Designing a nanobody against a Streptomyces profilin-family protein

The target is a profilin family protein from Streptomyces virginiae, and the binder is a nanobody, a single antibody domain that grips its target mainly with three loops, CDR1, CDR2 and CDR3. The structures and the effects described here are all computed, not measured: plausible predictions from a structural model that nobody has yet checked at the bench. Residues in both chains are numbered straight along the sequences shown, not by an antibody scheme.

Target sequence: MVTPFETHAGTLEALAIGGVDGNLYGTSDRSSWLPSQAELRGIVTTLTKKEAEAQLVVQGERFVVVNRDDRQVVGKNSAKAILAVATAKIVLIARVDESSVKKTPQALAVLGRRASHYASNGY

Starting binder sequence: QVQLAESGGGLVQPGGSLRLSCSASGGTFDIIFMGWYRQAPGKQRELVASIFIGDPILTNYADSVKGRFTISRDNVEKRVYLEMNNLKPEDTAVYYCNAEDLLDSYWGQGTQVTVSS

In silico complex, binder last:
């Protein structure tokens, strides 16, 4: 059975998990992937409010929103892509390795499975 | 790798109480989520209670145990408890501790809880 937990080697460069209130539960890399509380809240706002604003900020770096629906958002700039997926209470934020290609669909699937796991636990 | 140690199972009469304990050791990432699942013979494993470990703490319970069971954590240790009160025969099962870090999920070996006259 495919676990909701895949290793992020080869799919995700970094992962952080927080609450929709902006509090961080953990990060895979505190030195390079440490979204602030305000930044986490901004991502959640982007997911829940369909406003004209179409960018995300993570660690002070701006990303243009290139895809979004009610529970997920993809942001890009010239070098990087970031992905976010939320449940009612939890938000997962990942950076995708820019060295290769078309990993965004795979990365979203990984985050989506993890989010579904938390949703099935009532989060 | 993370190792989980469960304790506290046993035989108890209906209406009685037990406290399960689960501790996590090892690993390179902090544990952010822990939970208790149970499996009775012939049934699928089901969620009993879970906790996101942080500030704030988030918890959830299966409807069948709300008001009777409480999940909590030890602030000093990577340890989670399940207080089970007003136990019923239908609570009889093997109880499994689950713990998750950012990257992986770990399972204990299980502890038997039997509620019988």

In the starting model, the centre of the interface is greasy and aromatic. The binder's Phe52, in CDR2, packs against the target's Tyr25, Ile90, Tyr118 and Tyr123. Phe33, in CDR1, lies against Tyr118, Asn121 and Tyr123, while Leu58, at the far end of CDR2, covers Lys89 and Tyr123. Ser50 hydrogen-bonds to Tyr123 through both its side chain and its backbone. On the CDR3 side, Glu100 hydrogen-bonds to the target's His117 and Tyr118, the backbone of Asp101 reaches Arg114, and Leu102 settles among Leu15, Ala16, Ile17, Gly26 and Thr27. Each design below changes one or two residues and is compared with the reference, meaning the best design up to that point.

The first design carries two CDR2 mutations, G54Y and L58F. With G54Y and L58F, the predicted affinity of the binder for the target falls sharply. Gly54 hardly meets the target's Tyr25, whereas Tyr54 packs on it and hydrogen-bonds to its backbone. Phe58 keeps Leu58's contacts with Lys89 and Tyr123. The losses are nearby: Phe52 comes away from Ile90 and Tyr118, and Phe33 from Asn121. Perhaps the added bulk disturbs the aromatic centre, but the pair cannot be separated here.

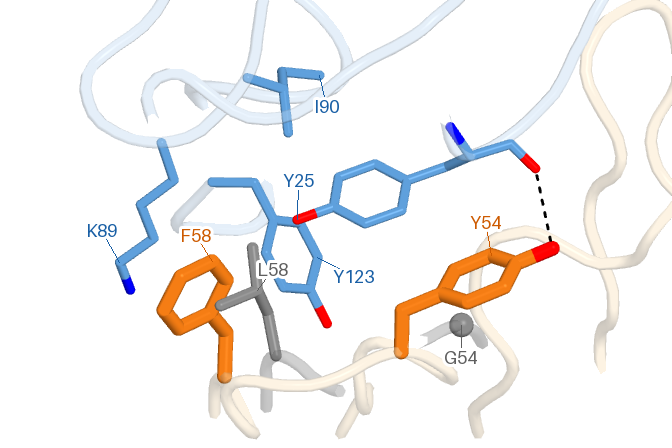
Close-up of G54Y and L58F, with the old side chains in gray, the new ones in orange and the target's Tyr25, Lys89, Ile90 and Tyr123 in blue. Only one of the repeated predictions is pictured each time, with dashes for its possible hydrogen bonds; the text follows the consensus of the predictions, so the two can differ.

Next comes L58M, alone. The L58M variant is expected to associate with the target about as readily as the reference. Met58 still covers the target's Lys89 and Tyr123, and it adds packing on Tyr25 and a backbone hydrogen bond to Tyr123. Leucine and methionine are both nonpolar and similar in size, which probably explains why the exchange matters so little, although the extra contacts bring no predicted gain.

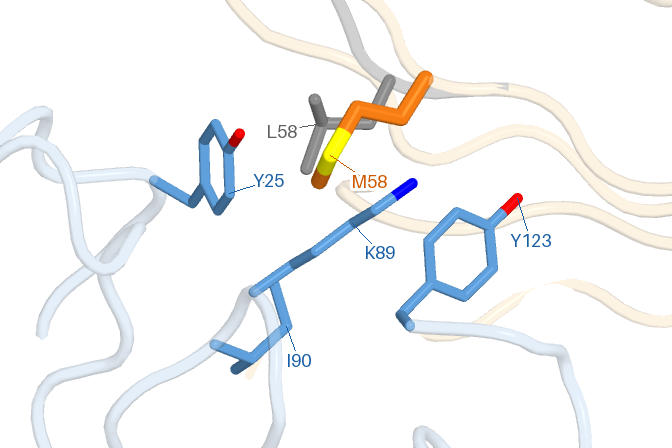
Close-up of L58M beside the target's Tyr25, Lys89, Ile90 and Tyr123.

S50V changes the serine at the start of CDR2. S50V in the binder, when compared with the reference, produces much looser predicted binding. Ser50 gives the target's Tyr123 two hydrogen bonds, one from its side chain and one from its backbone. Valine's side chain cannot hydrogen-bond, and that loss is a likely part of the problem. The model does not settle on a trustworthy placement for this variant, so its new contacts cannot be read.

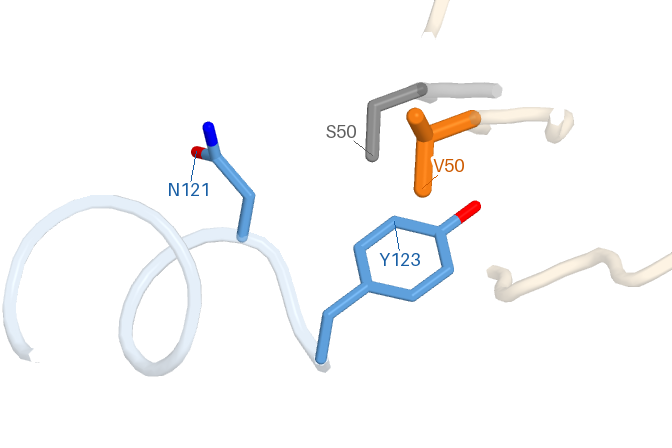
Close-up of S50V beside the target's Asn121 and Tyr123.

The next design pairs F33W in CDR1 with L58F in CDR2. In the presence of F33W and L58F, predicted binding to the target appears greatly diminished. In the reference, Phe33 touches the target's Tyr118, Asn121 and Tyr123, and Leu58 touches Lys89 and Tyr123. Again the model offers no placement worth interpreting. Tryptophan may simply be too large for the space Phe33 fills, but L58F came along with it, so the blame cannot be assigned.

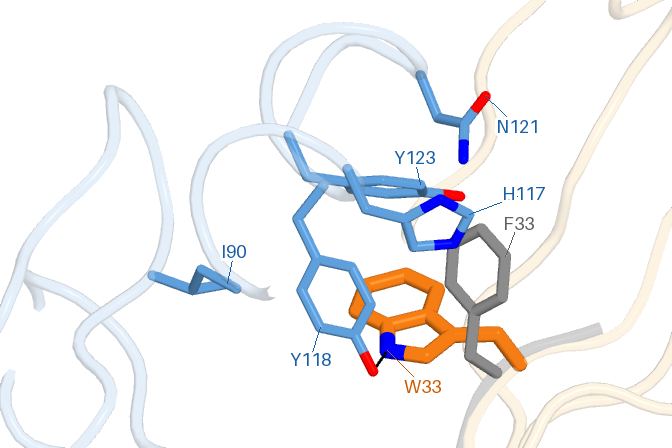
Close-up of F33W beside the target's Ile90, His117, Tyr118, Asn121 and Tyr123.

D104Y moves to CDR3. My guess is that D104Y strengthens binding, as the model predicts a clear improvement. Asp104 only grazes the target's Phe5. Tyr104 packs on Val2, Pro4 and His8 and hydrogen-bonds to His8. Around it, the backbones of Leu103 and Ser105 pair with those of the target's Phe5 and Thr3, and Tyr106 reaches Val2, while Leu58 lets go of Lys89. A large aromatic side chain probably suits this largely nonpolar edge better than a charged one. D104Y joins the reference.

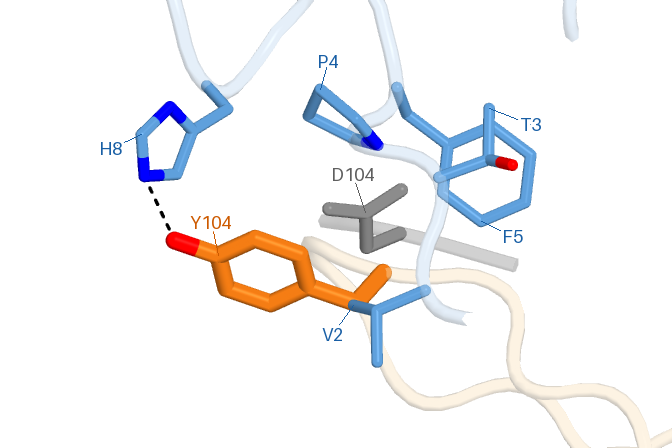
Close-up of D104Y beside the target's Val2, Thr3, Pro4, Phe5 and His8.

Two CDR2 mutations follow, F52Y and G54E. With F52Y and G54E, the predicted affinity of the binder for the target falls sharply. Tyr52 holds on to the target's Tyr25 but loses Ile90, Tyr118 and Tyr123, and Glu54 finds no lasting partner. Phe33 trades Asn121 for Ile17, and the backbone hydrogen bonds from Ser50 to Tyr123 and from Asp55 to Asn23 disappear. One plausible reason is that tyrosine's added hydroxyl is unwelcome in so greasy a spot, though G54E may share the blame.

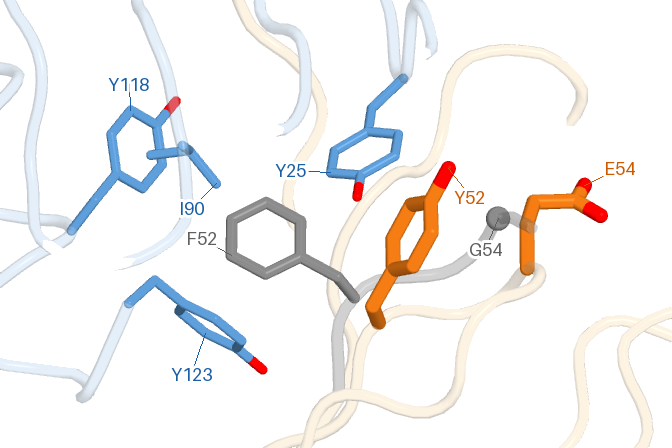
Close-up of F52Y and G54E beside the target's Tyr25, Ile90, Tyr118 and Tyr123.

F52H and Y104R change CDR2 and CDR3 together. The F52H and Y104R variant is expected to associate with the target less readily than the reference. His52 keeps only Tyr25, packing on it and hydrogen-bonding to its backbone. Arg104 gives up Val2, Pro4 and His8, leaving a backbone hydrogen bond to the target's Arg114. The whole binder shifts, and it loses the backbone hydrogen bonds to Tyr123 and Asn23 while Ile32 gains Gly26. Both mutations put a more polar side chain where an aromatic one had nonpolar neighbours, which may be the common fault.

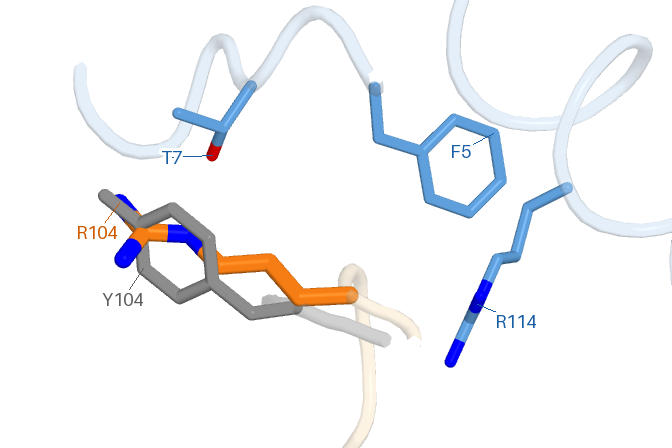
Close-up of Y104R beside the target's Phe5, Thr7 and Arg114, with the old binder laid onto the new pose.

G54F is tried by itself. G54F in the binder, when compared with the reference, produces much looser predicted binding. Phe54 packs on the target's Tyr25, which Gly54 scarcely meets. Ser50 and Leu58 also gain contacts with Tyr123, but Pro56 loses its packing on Asn23 and its backbone hydrogen bond to Tyr25. That mixed exchange does not account for so large a drop.

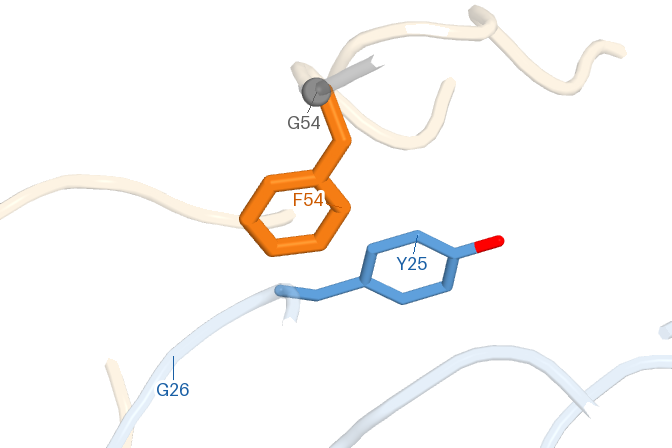
Close-up of G54F beside the target's Tyr25 and Gly26.

I51V and I57G both trim side chains in CDR2. In the presence of I51V and I57G, predicted binding to the target appears enhanced. Ile51 was only brushing the target's Tyr123, while Val51 gives it a backbone hydrogen bond. Position 57 has no steady contact before or after. Leu58 adds its own backbone hydrogen bond to Tyr123 and Asn60 packs on Gly122, against the loss of Phe33's contact with Asn121 and two contacts with Asn23. Smaller side chains may let this stretch sit better against Tyr123, but which mutation matters is unknown. Both join the reference.

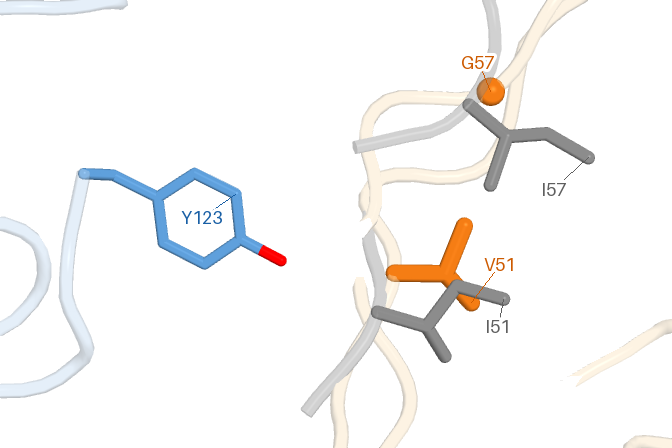
Close-up of I51V and I57G beside the target's Tyr123.

D101N sits in CDR3. My guess is that D101N leaves binding unchanged, since the model sees no real difference. Asp101 reaches the target's Arg114 through its backbone, and Asn101 does the same. With the contact independent of the side chain, removing the negative charge probably costs little. Phe52 also picks up Ile17, with no visible benefit.

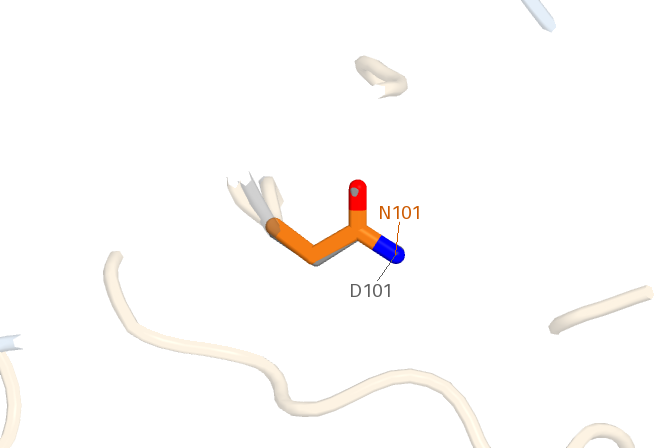
Close-up of D101N, where no target residue is close enough to be drawn.

F52I in CDR2 is paired with S105T in CDR3. With F52I and S105T, the predicted affinity of the binder for the target falls. Ile52 still packs on the target's Tyr25 and Tyr123 but no longer on Ile90 or Tyr118. Thr105 keeps the backbone pairing with Thr3 and the packing on Phe5, and touches Thr3 as well. Ile32 loses Tyr25. The smaller, non-aromatic side chain at 52 is the likelier weakness, though S105T is not cleared.

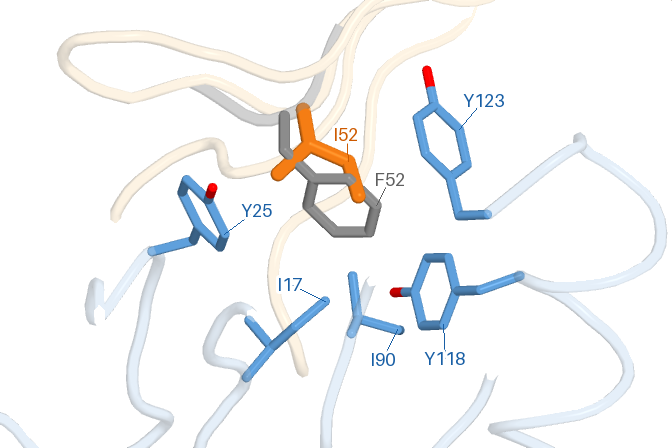
Close-up of F52I beside the target's Ile17, Tyr25, Ile90, Tyr118 and Tyr123.

F52N is now combined with Y104F. The F52N and Y104F variant is expected to associate with the target far less readily than the reference. Asn52 retains only Tyr123, by packing and a backbone hydrogen bond, while Phe104 keeps Tyr104's contacts with Val2 and Pro4. Farther off, Glu100 loses its hydrogen bond to Tyr118 and Asp101 its backbone bond to Arg114. A polar asparagine seems a poor tenant for a site lined with aromatic and nonpolar residues.

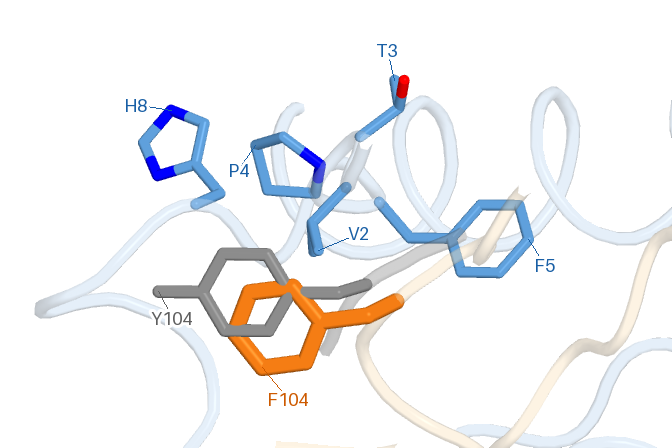
Close-up of Y104F beside the target's Val2, Thr3, Pro4, Phe5 and His8.

I53A in CDR2 comes with Y104V in CDR3. I53A and Y104V in the binder, when compared with the reference, produce looser predicted binding. Ala53 grazes the target's Tyr25 just as Ile53 did, Val104 still packs on Val2 and Pro4, and Ile32 even gains Ile17. The listed contacts therefore do not explain the decline. Both new side chains are smaller, so less nonpolar surface may be covered.

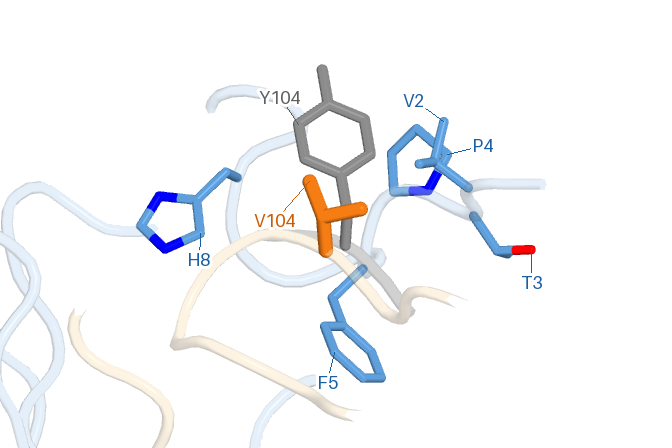
Close-up of Y104V beside the target's Val2, Thr3, Pro4, Phe5 and His8.

F52I returns, this time with L58R. In the presence of F52I and L58R, predicted binding to the target appears diminished. Ile52 again keeps Tyr25 and Tyr123 but loses Ile90 and Tyr118. Arg58 hydrogen-bonds to Tyr25 but gives up Leu58's packing on both tyrosines and its backbone bond to Tyr123. Asp55 gains contacts with Tyr25 but comes close to the target's Asp21, a like charge, and the CDR3 bonds to Tyr118 and Arg114 are lost. Replacing nonpolar packing with a charged side chain probably hurts, alongside whatever F52I costs.

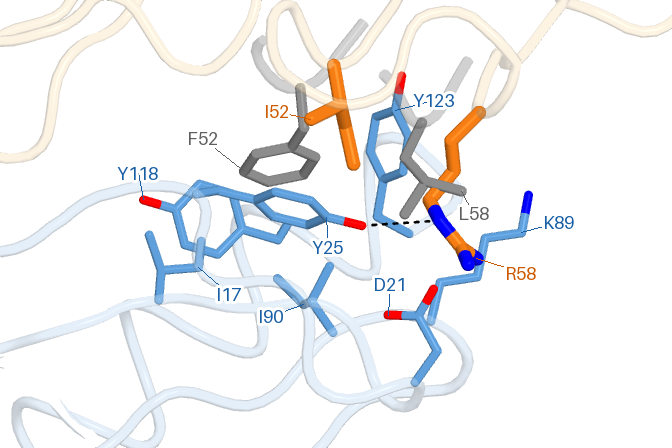
Close-up of F52I and L58R beside the target's Ile17, Asp21, Tyr25, Lys89, Ile90, Tyr118 and Tyr123.

F52M is joined by Y104F. My guess is that F52M and Y104F weaken binding, a plain decline in the model. Met52 keeps Tyr25, Tyr118 and Tyr123 and drops only Ile90. Phe104 again matches Tyr104's contacts with Val2 and Pro4, and Phe33 gains Asn121. With so little lost, the contacts explain the result only weakly; methionine is nonpolar but lacks phenylalanine's aromatic ring, which may count here.

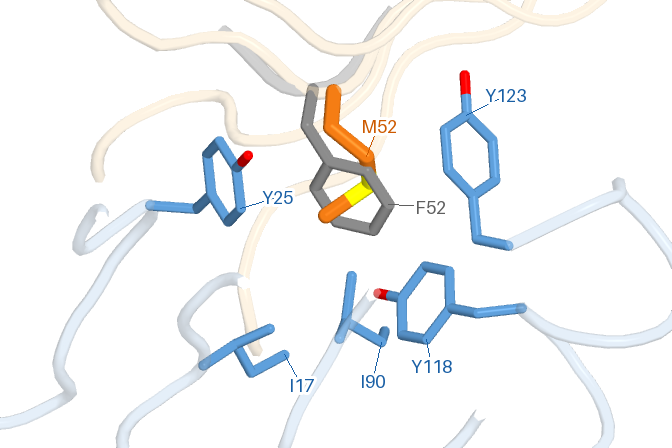
Close-up of F52M beside the target's Ile17, Tyr25, Ile90, Tyr118 and Tyr123.

G54F comes back, now with S105G in CDR3. With G54F and S105G, the predicted affinity of the binder for the target rises. This time Phe54 packs on the target's Leu24, Tyr25, Gly26, Thr27, Arg30 and Leu34, and its backbone pairs with that of Tyr25. Gly105 drops Phe5 but keeps its backbone pairing with Thr3. Asp30 gains contacts with Ser28, though it sits near the like-charged Asp29, and Val51 loses its backbone bond to Tyr123. The broad nonpolar contact of Phe54 is the likeliest gain. When G54F was tried alone, the reference also lacked I51V and I57G, so what makes it acceptable now is unresolved. Both mutations join the reference.

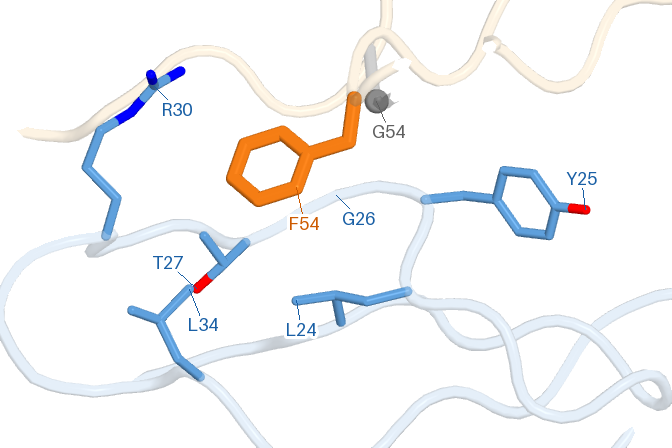
Close-up of G54F beside the target's Leu24, Tyr25, Gly26, Thr27, Arg30 and Leu34, with the old binder laid onto the new pose.

F52S and G105P are tested together. The F52S and G105P variant is expected to associate with the target far less readily than the reference. Phe52 packs on Ile17, Tyr25, Ile90, Tyr118 and Tyr123, and Ser52 merely skims Tyr25. Pro105 loses the backbone pairing with Thr3, and Asp30 loses Ser28. A new salt bridge from Glu100 to Arg114 does not make up for this. Serine is too small and polar to replace the phenylalanine, and proline lacks the backbone hydrogen that glycine has, so both mutations may contribute.

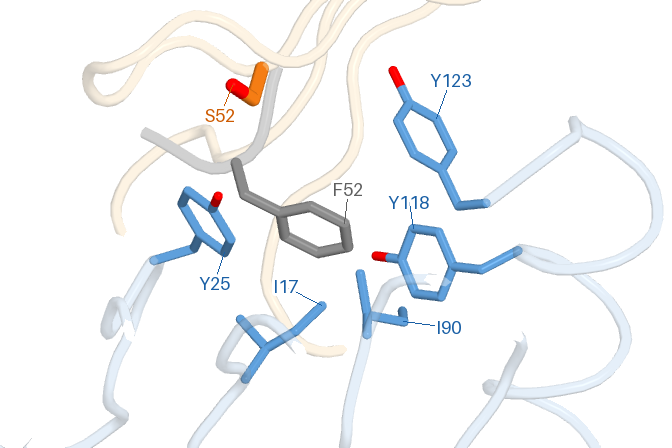
Close-up of F52S beside the target's Ile17, Tyr25, Ile90, Tyr118 and Tyr123.

The best design overall is therefore the one carrying I51V, G54F, I57G, D104Y and S105G. It is predicted to bind far better than the starting design, with a confidently modelled interface.

Best binder sequence: QVQLAESGGGLVQPGGSLRLSCSASGGTFDIIFMGWYRQAPGKQRELVASVFIFDPGLTNYADSVKGRFTISRDNVEKRVYLEMNNLKPEDTAVYYCNAEDLLYGYWGQGTQVTVSS

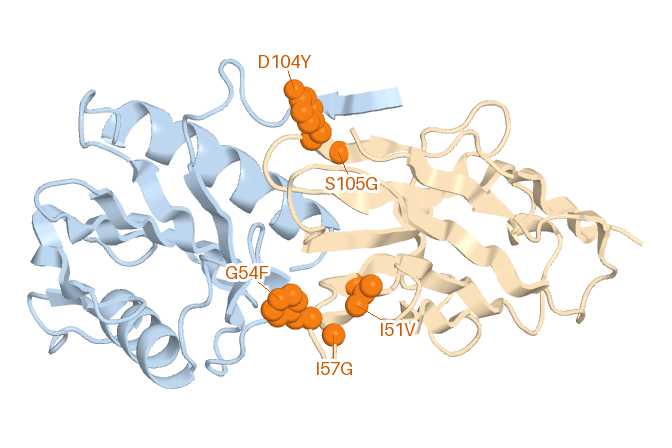
The whole final complex, with the target in pale blue, the binder in pale orange and the side chains that differ from the start as orange spheres.

What does this target want from a binder? The predictions favor a large aromatic side chain at the heart of CDR2. Phe52 covers the target's Ile17, Tyr25, Ile90, Tyr118 and Tyr123, and tyrosine, histidine, isoleucine, asparagine, methionine and serine all appear in weaker designs. Each had a partner mutation, so the case is strong but not airtight. Position 50 favors serine, which can hydrogen-bond to Tyr123, over valine. Position 58 favors a nonpolar side chain: leucine and methionine are interchangeable, while phenylalanine and arginine appear only in weaker pairs. Phe33 is best left alone, since its one replacement, tryptophan, did badly in company.

In CDR3, position 104 favors tyrosine over aspartate against the target's Val2 and Pro4. Arginine, valine and phenylalanine there all came in weaker pairs, so their own costs are unsettled. Position 105 should keep its backbone pairing with Thr3; glycine does, and proline does not. At 101 the backbone does the work, so aspartate and asparagine serve equally well. Position 54 calls for the most care: phenylalanine can cover the patch from Leu24 to Leu34, but the same mutation was costly in an earlier setting, so it should be judged together with its surroundings. Above all, the predictions advise against putting polar or charged side chains into the greasy contacts around Tyr25 and Tyr123, or trading away backbone hydrogen bonds along the target's first strand.